# Editing a nanobody against a bacterial DUF1844 domain-containing protein

The target, a DUF1844 domain-containing protein: MDAAVGDDSLRGAGRRPLDFSTFLISLGTSALVQLGEAPDPTTGGQMTADITGARQTIDLLGIIEEKTRGNLSESEDALLKNLLRDLRLRAIQGNRQEQ

The starting nanobody (both chains numbered sequentially): QVQLVESGGGLVQAGDSLRLSCAASGRTSSLRTMAWFRQAPGKEREFVAAIMDVGSYTYYADSVRGRFTISKDNAKNTVNLRMNSLKSEDTAIYYCAATESYDVATINIASGYDYWGQGTQVTVSS

A model of the two together, with the target as the first chain:
Amino acid sequence: MDAAVGDDSLRGAGRRPLDFSTFLISLGTSALVQLGEAPDPTTGGQMTADITGARQTIDLLGIIEEKTRGNLSESEDALLKNLLRDLRLRAIQGNRQEQ
Amino acid sequence: QVQLVESGGGLVQAGDSLRLSCAASGRTSSLRTMAWFRQAPGKEREFVAAIMDVGSYTYYADSVRGRFTISKDNAKNTVNLRMNSLKSEDTAIYYCAATESYDVATINIASGYDYWGQGTQVTVSS
Repeated sequence: MDAAVGDDSLRGAGRRPLDFSTFLISLGTSALVQLGEAPDPTTGGQMTADITGARQTIDLLGIIEEKTRGNLSESEDALLKNLLRDLRLRAIQGNRQEQ
Repeated sequence: QVQLVESGGGLVQAGDSLRLSCAASGRTSSLRTMAWFRQAPGKEREFVAAIMDVGSYTYYADSVRGRFTISKDNAKNTVNLRMNSLKSEDTAIYYCAATESYDVATINIASGYDYWGQGTQVTVSS
């Protein structure tokens, strides 16, 4: 075993790191896909808009914020607040562009 | 077509600070994540730091955590890397990278990035 190689951080090429922040980011990026602002990997990367679905995902993040209040690290709390702010703004813009 | 141009590299002494900048141009509206990688002579390219365009999420390699700060200036389409408390082992060519991908599991993996700059040399003398 090569003890001099610190390759643990790179061993999982393609593996998603599992923690609360990566969970929040995954939900946030799902909302971005639904808003048509990122490629949808399930459709081969085509961008499609599902504004209703996006709002549901954003509302879920809001529920998560309420249920975790007082129980997040500073970095987790900042990430969740930033995600909600960003996604809500984009949802407003997406609504106007759909019309 | 996206072009990335790094700047700010140079020769500094251990303990000094340095700021790198990466200017993105072209079709930049689809970029989701920008990152810095570095490559020292005789070593493989390694991840340094990344920033996503949603949530202002940042991620750092353990070797630079607490010393380096990545930030993004959306008005100028630039990503900065402030490097404090530099050590000789920070000597490397620093590369800016960007991707249209939102897969957080590959945020620290070079093959997850679509666009690369030419690199800027940082040399830290002891």

All structures and outcomes here were computed rather than measured, so real binding may differ.

## Round 1

The first edit put arginine in place of Ala105, a binder CDR3 residue that rested against the target's Arg15. It was predicted to destabilize the complex, and the starting design remained the parent sequence. No reliable pose emerged. A likely problem was the added positive charge beside a target loop that already carried Arg15 and Arg16.

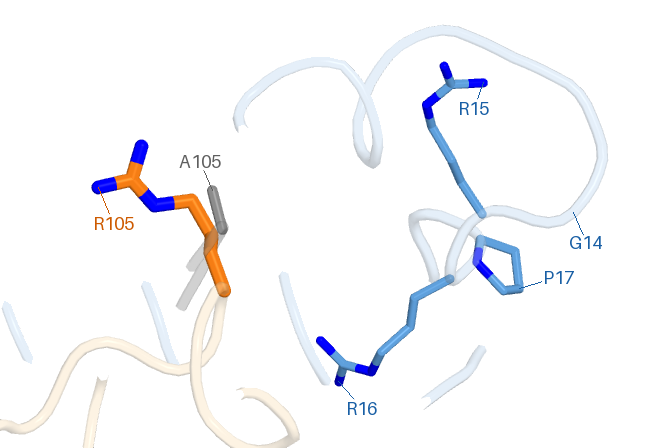
Arginine (orange) in place of Ala105 (gray), with the target's Gly14, Arg15, Arg16 and Pro17 in blue. Here and below, any dashes link polar atoms that lie close in one sampled model; the text goes by what most predictions agree on, which may be fewer bonds.

## Round 2

The binder received phenylalanine in place of Gly55 in CDR2 and tyrosine in place of Ala105. The glycine had made backbone hydrogen bonds to the target's Asn82 and Asp86, while the alanine had touched Arg15.

Together the edits were predicted to stabilize the complex, and both entered the parent sequence. Phe55 lay against the target's helical residues Ile25, Gly28, Leu32, Leu83, Asp86 and Leu87, and Tyr105 met Leu18, Thr22 and Ser26. The pose shifted, separating the target's Arg90 from both its salt-bridge partner, binder Asp53, and the like-charged binder Arg32. Covering hydrophobic surface with rings probably helped, though neither edit could be credited alone.

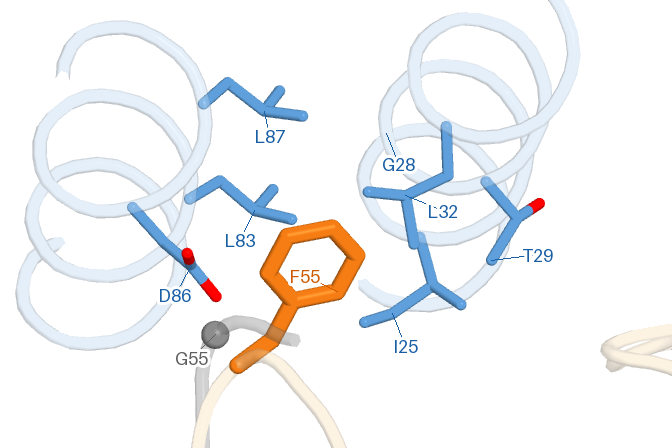
Phenylalanine in place of Gly55, with target residues including Ile25, Leu32, Leu83 and Leu87.

## Round 3

Next came methionine in place of Arg32 in CDR1 and tryptophan in place of Tyr59 in CDR2. Arg32 had hydrogen-bonded to the backbone of the target's Glu37, and Tyr59 had both leaned on and hydrogen-bonded to its Arg16.

The pair was predicted to destabilize the complex and was dropped. In a shifted pose, Met32 touched the target's Ala38, while Trp59 hydrogen-bonded to Thr22 and met Ile25. Binder Phe55 lost Asp86 and binder Tyr102 lost Leu32. The new contacts apparently did not repay those given up.

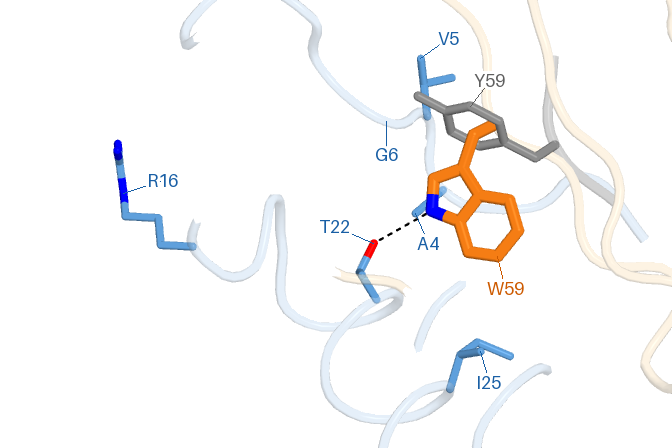
Tryptophan in place of Tyr59, with target residues including Arg16, Thr22 and Ile25.

## Round 4

This round tested aspartate in place of Tyr57, a CDR2 residue whose ring sat on the target's Ile25. The edit was predicted to destabilize the complex severely and was not kept. The binder had no dependable placement, plausibly because a short, charged side chain covers an isoleucine poorly and is costly to pull out of water.

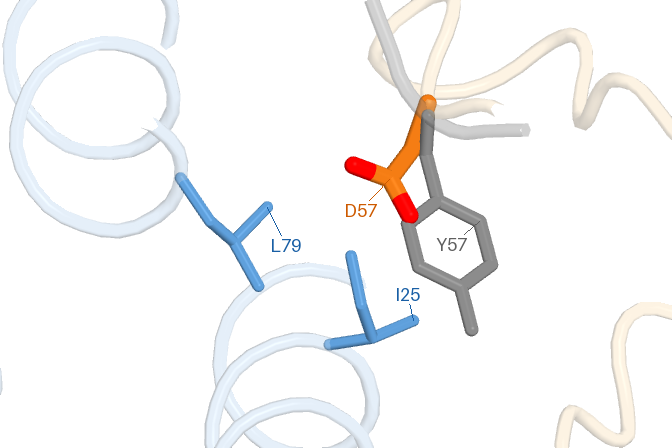
Aspartate in place of Tyr57, with the target's Ile25 and Leu79.

## Round 5

Two edits came together: histidine in place of Phe55, which had occupied the target's patch around Leu32, Leu83 and Leu87, and isoleucine in place of Tyr105, which had touched Leu18, Thr22 and Ser26.

Strong destabilization of the complex was predicted, so the parent sequence stood. The pose was too uncertain to interpret. Histidine's smaller, more polar ring may have suited the leucines badly, but the isoleucine could also have contributed.

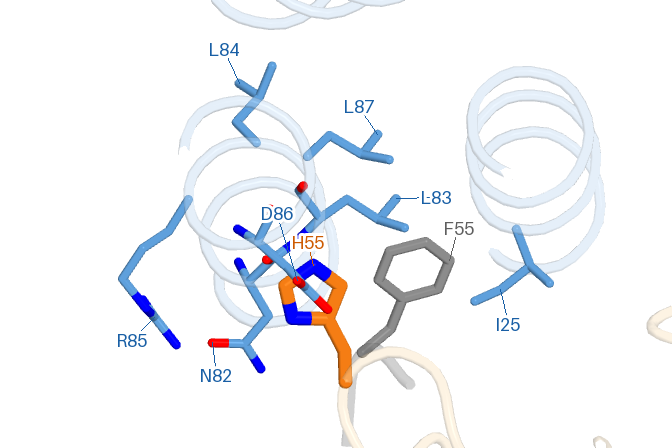
Histidine in place of Phe55, overlaid on the parent pose near the target's Ile25, Leu83, Asp86 and Leu87.

## Round 6

The binder took tyrosine in place of Arg32, the partner of the target's Glu37 backbone, and methionine in place of Phe55, the ring among the target's leucines.

This combination was predicted to destabilize the complex greatly and was discarded, with no trustworthy pose. Methionine is hydrophobic but flexible, and perhaps could not stand in for a flat, rigid ring. Its effect could not be separated from that of Tyr32.

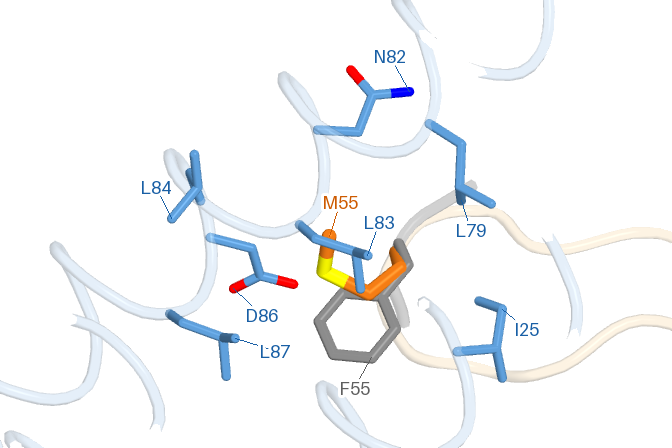
Methionine in place of Phe55, overlaid on the parent pose near the target's Ile25, Leu83 and Leu87.

## Round 7

Here the edits were serine in place of Arg32 and arginine in place of Tyr105. The old residues had reached, respectively, the target's Glu37 backbone and its Leu18, Thr22 and Ser26.

The complex was predicted to be destabilized, and neither edit was retained. Ser32 made no lasting contact, and Arg105 only grazed the target's Arg16 and Thr22. As in round 1, a positive charge seemed poorly suited to this loop, although lost contacts at both positions could also explain the result.

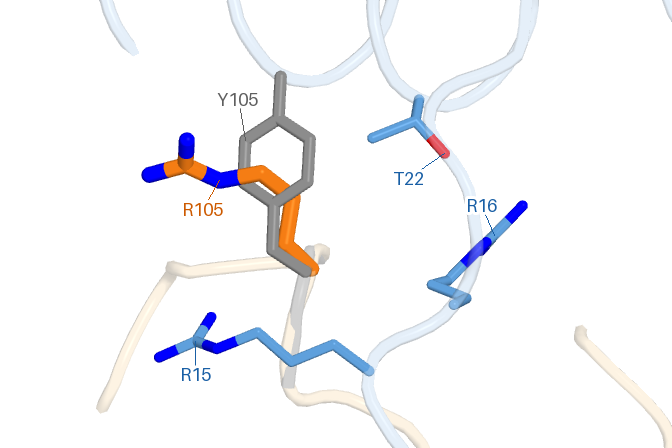
Arginine in place of Tyr105, with the old binder overlaid on the new pose near the target's Arg15, Arg16 and Thr22.

## Round 8

A single edit put threonine in place of Val54, a CDR2 residue in contact with the target's Leu32. It was predicted to destabilize the complex substantially and was set aside.

Thr54 still touched Leu32, but the pose moved: binder Arg32 lost its bond to Glu37, and binder Tyr57 gained Leu79. Threonine has nearly valine's shape, so a hydroxyl on a hydrophobic surface was the likely cost. The contacts alone did not explain so large an effect.

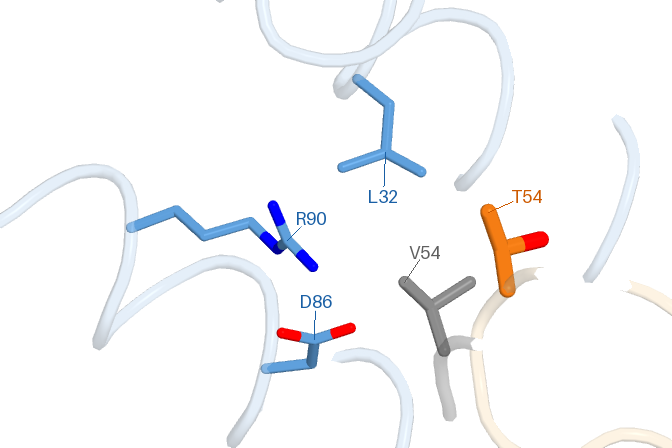
Threonine in place of Val54, with the target's Leu32, Asp86 and Arg90.

## Round 9

The binder was given lysine in place of Tyr57, the ring lying on the target's Ile25. The prediction was a sharply destabilized complex with no well-defined pose, and the tyrosine stayed. Since aspartate had fared similarly, losing the ring or introducing any charge probably mattered more than the sign of that charge.

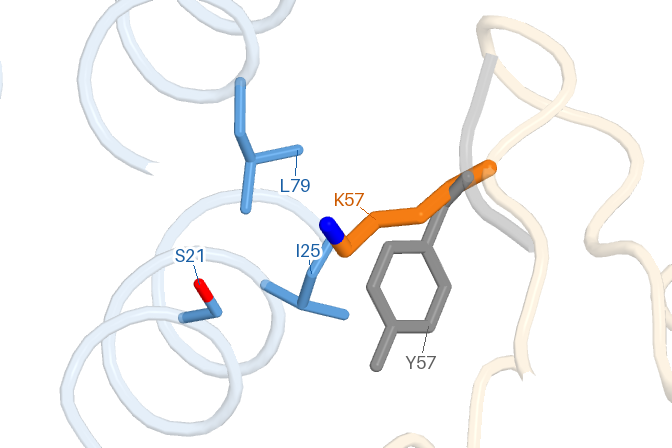
Lysine in place of Tyr57, overlaid on the parent pose near the target's Ser21, Ile25 and Leu79.

## Round 10

This round combined asparagine in place of Arg32, which had bonded to the target's Glu37 backbone, with serine in place of Tyr57, which had covered Ile25.

These edits were predicted to destabilize the complex heavily and were not adopted. No credible pose was found. Serine is uncharged, so the result fitted a need for the ring itself at position 57, though Asn32 may have shared the blame.

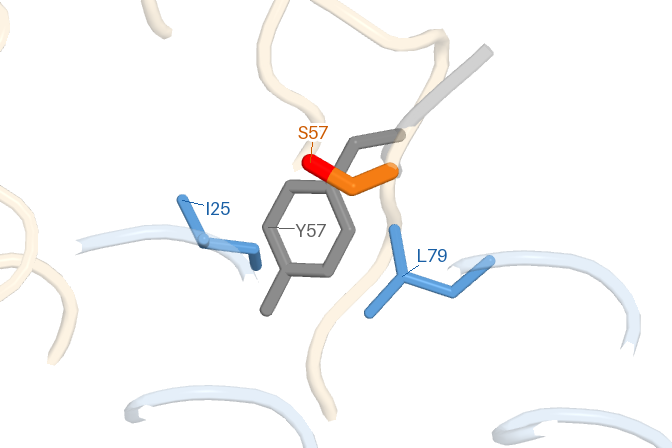
Serine in place of Tyr57, with the target's Ile25 and Leu79.

## Round 11

CDR2 received leucine in place of Phe55 and methionine in place of Tyr59. Phe55 had spanned the target surface from Ile25 to Leu87, and Tyr59 had held Arg16.

A large destabilization of the complex was predicted, leaving the parent sequence unchanged. Leu55 reached only the target's Leu32 and Leu83, and Met59 merely brushed Arg16. As the pose shifted, binder Val54 moved from Leu32 to Arg90. Both replacements appeared to cover less of the target than the rings had.

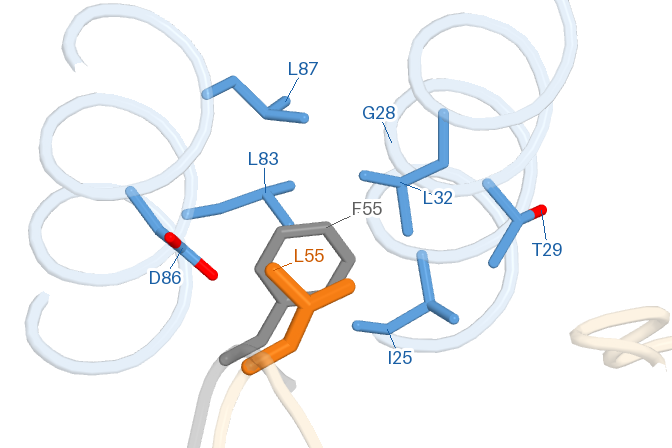
Leucine in place of Phe55, with target residues including Ile25, Leu32, Leu83 and Leu87.

## Round 12

The next variant carried valine in place of Arg32 and threonine in place of Phe55, which had contacted the target's Glu37 backbone and leucine-rich patch, respectively.

It was predicted to destabilize the complex markedly and went no further. Its pose could not be established. Small, polar threonine would probably have left much of the patch uncovered, although the valine's share was unknown.

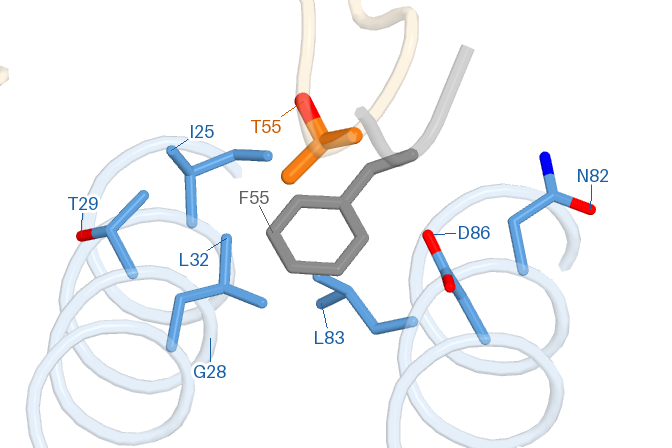
Threonine in place of Phe55, overlaid on the parent pose near the target's Ile25, Leu32 and Leu83.

## Round 13

The edits were tryptophan in place of Phe55, at the target's leucine-rich patch, and serine in place of Tyr105, which had lain against Leu18, Thr22 and Ser26.

Predicted stability of the complex was essentially unchanged, and the parent sequence was retained. Trp55 kept phenylalanine's partners, added the target's Thr29 and Asn82, and hydrogen-bonded to Asp86. Ser105 scarcely reached Arg16, and binder Val54 lost Leu32. A gain at position 55 may have offset a loss at 105, but neither edit was tested alone.

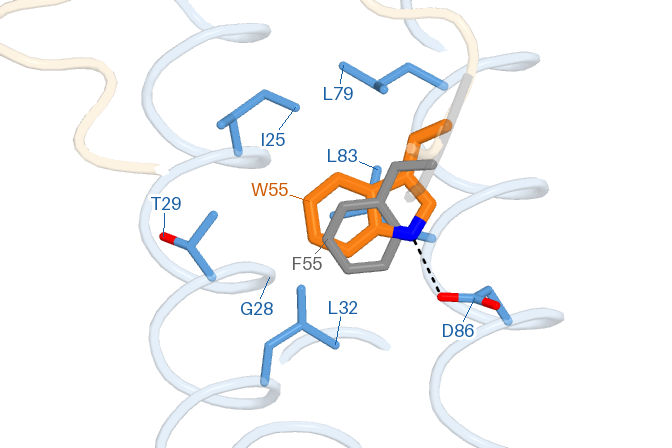
Tryptophan in place of Phe55, with target residues including Ile25, Thr29, Leu32, Leu83 and Asp86.

## Round 14

This round paired histidine in place of Phe55, again at the leucine-rich patch, with arginine in place of Tyr59, the partner of the target's Arg16.

The pair was predicted to destabilize the complex severely and was rejected. Without a reliable pose, the cause remained uncertain. Histidine may have been too small and polar for the patch, and Arg59 may have been repelled by Arg16.

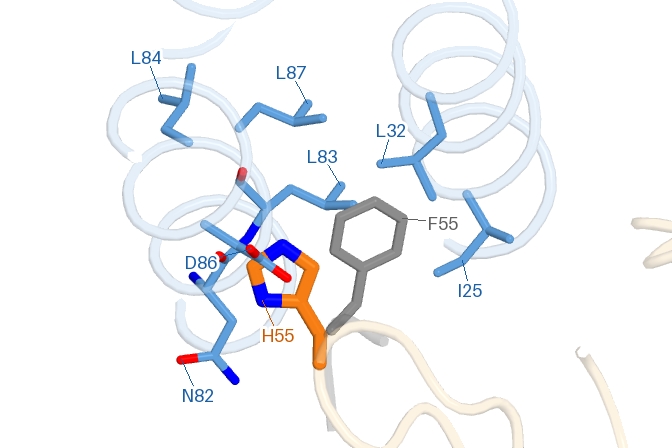
Histidine in place of Phe55, overlaid on the parent pose near the target's Ile25, Leu32, Leu83 and Leu87.

## Round 15

In CDR3, arginine was tried in place of Tyr102, which had touched the target's Thr29, Leu32 and Ala38. This edit was predicted to stabilize the complex and joined the parent sequence.

Arg102 kept Thr29 and Leu32, presumably through its long hydrocarbon stem, and showed no salt bridge. Binder Phe55 gained backbone hydrogen bonds to the target's Asn82 and Asp86, and binder Tyr57 reached Leu79. Meanwhile, binder Arg32 lost its bond to Glu37 and Tyr105 lost its packing against Ser26. The benefit may have been indirect, with CDR2 seating better against the target.

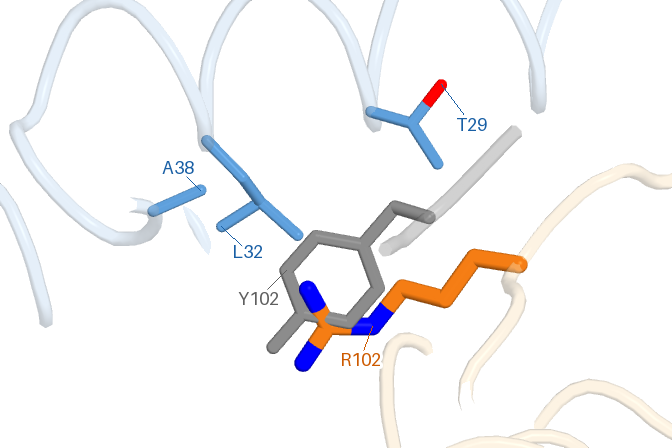
Arginine in place of Tyr102, with the target's Thr29, Leu32 and Ala38.

## Round 16

The binder received glutamate in place of Ser111, a CDR3 residue with no persistent target contact. Destabilization of the complex was predicted, so the serine remained.

Glu111 made no stable contact either, yet binder Phe55 lost its backbone bonds to Asn82 and Asp86, and binder Tyr105 lost the target's Pro17. The edit may have altered the loop's conformation, but the contacts did not show how.

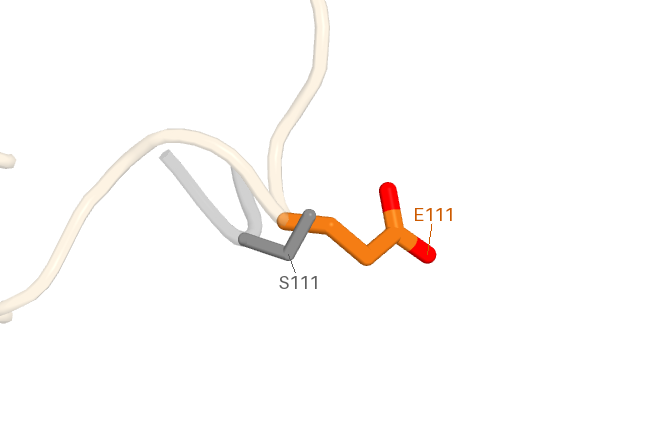
Glutamate in place of Ser111, with no target residue near enough to be drawn.

## Round 17

CDR3 took lysine in place of Arg102, which had rested on the target's Thr29 and Leu32, and isoleucine in place of Val104, which had touched Thr22 and Ile25.

The edits were predicted to destabilize the complex greatly and were not carried forward. No convincing pose remained. Lysine lacks arginine's flat end group, and isoleucine may have crowded a snug site, so either of these conservative changes could have been responsible.

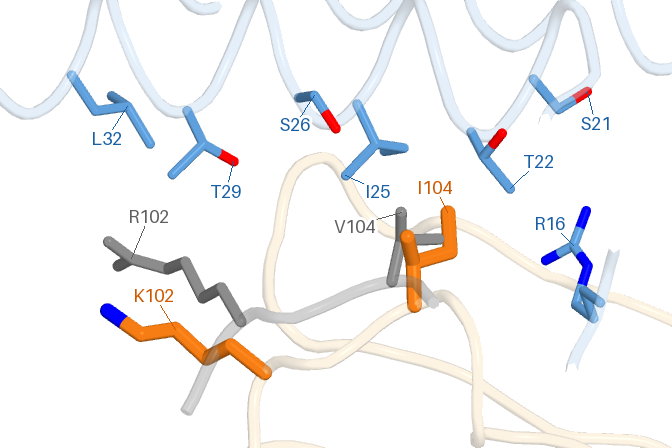
Isoleucine in place of Val104 and lysine in place of Arg102, with target residues including Thr22, Ile25, Thr29 and Leu32.

## The final design

The best design came from round 15 and differed from the start by Phe55, Arg102 and Tyr105: QVQLVESGGGLVQAGDSLRLSCAASGRTSSLRTMAWFRQAPGKEREFVAAIMDVFSYTYYADSVRGRFTISKDNAKNTVNLRMNSLKSEDTAIYYCAATESRDVYTINIASGYDYWGQGTQVTVSS

It was predicted to form a far more stable complex than the starting nanobody, with moderate confidence in the interface.

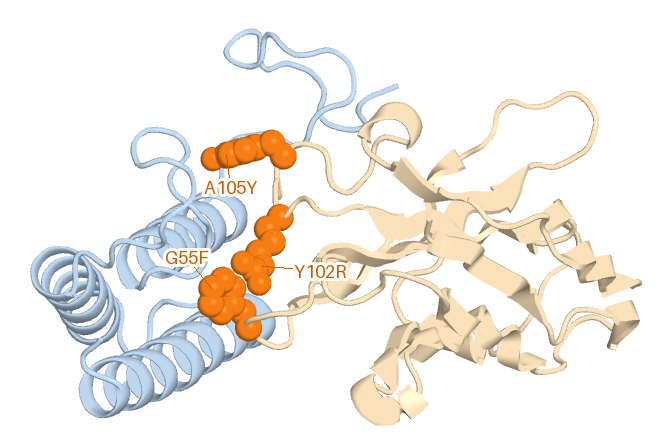
The final complex, with the target in pale blue, the binder in pale orange and side chains that differ from the start as orange spheres.

## What this target wants from a binder

The predictions favored hydrophobic cover of the target's helices, chiefly from CDR2. Binder position 55 suited a large aromatic side chain against Ile25, Gly28, Leu32, Leu83 and Leu87, with its backbone bonded to Asn82 and Asp86. Phenylalanine served, and tryptophan remained a plausible alternative. Beside it, the predictions favored nonpolar Val54 on Leu32 and the Tyr57 ring on Ile25 and Leu79, with Tyr59 against Arg16.

In CDR3, arginine was preferred to tyrosine at position 102, against the target's Thr29 and Leu32, while Val104 fitted against Thr22 and Ile25. Tyr105 lay on Pro17, Leu18 and Thr22 and, in the final model, hydrogen-bonded to Ser26 and the Arg16 backbone. Binder Asn108 and Ile109 extended the interface to the loop at Gly14 and Arg15.

The predictions argued against threonine at binder position 54, either charge at 57, arginine at 105 and glutamate at 111. Smaller or more polar replacements for Phe55 also fared poorly, though always alongside a second edit.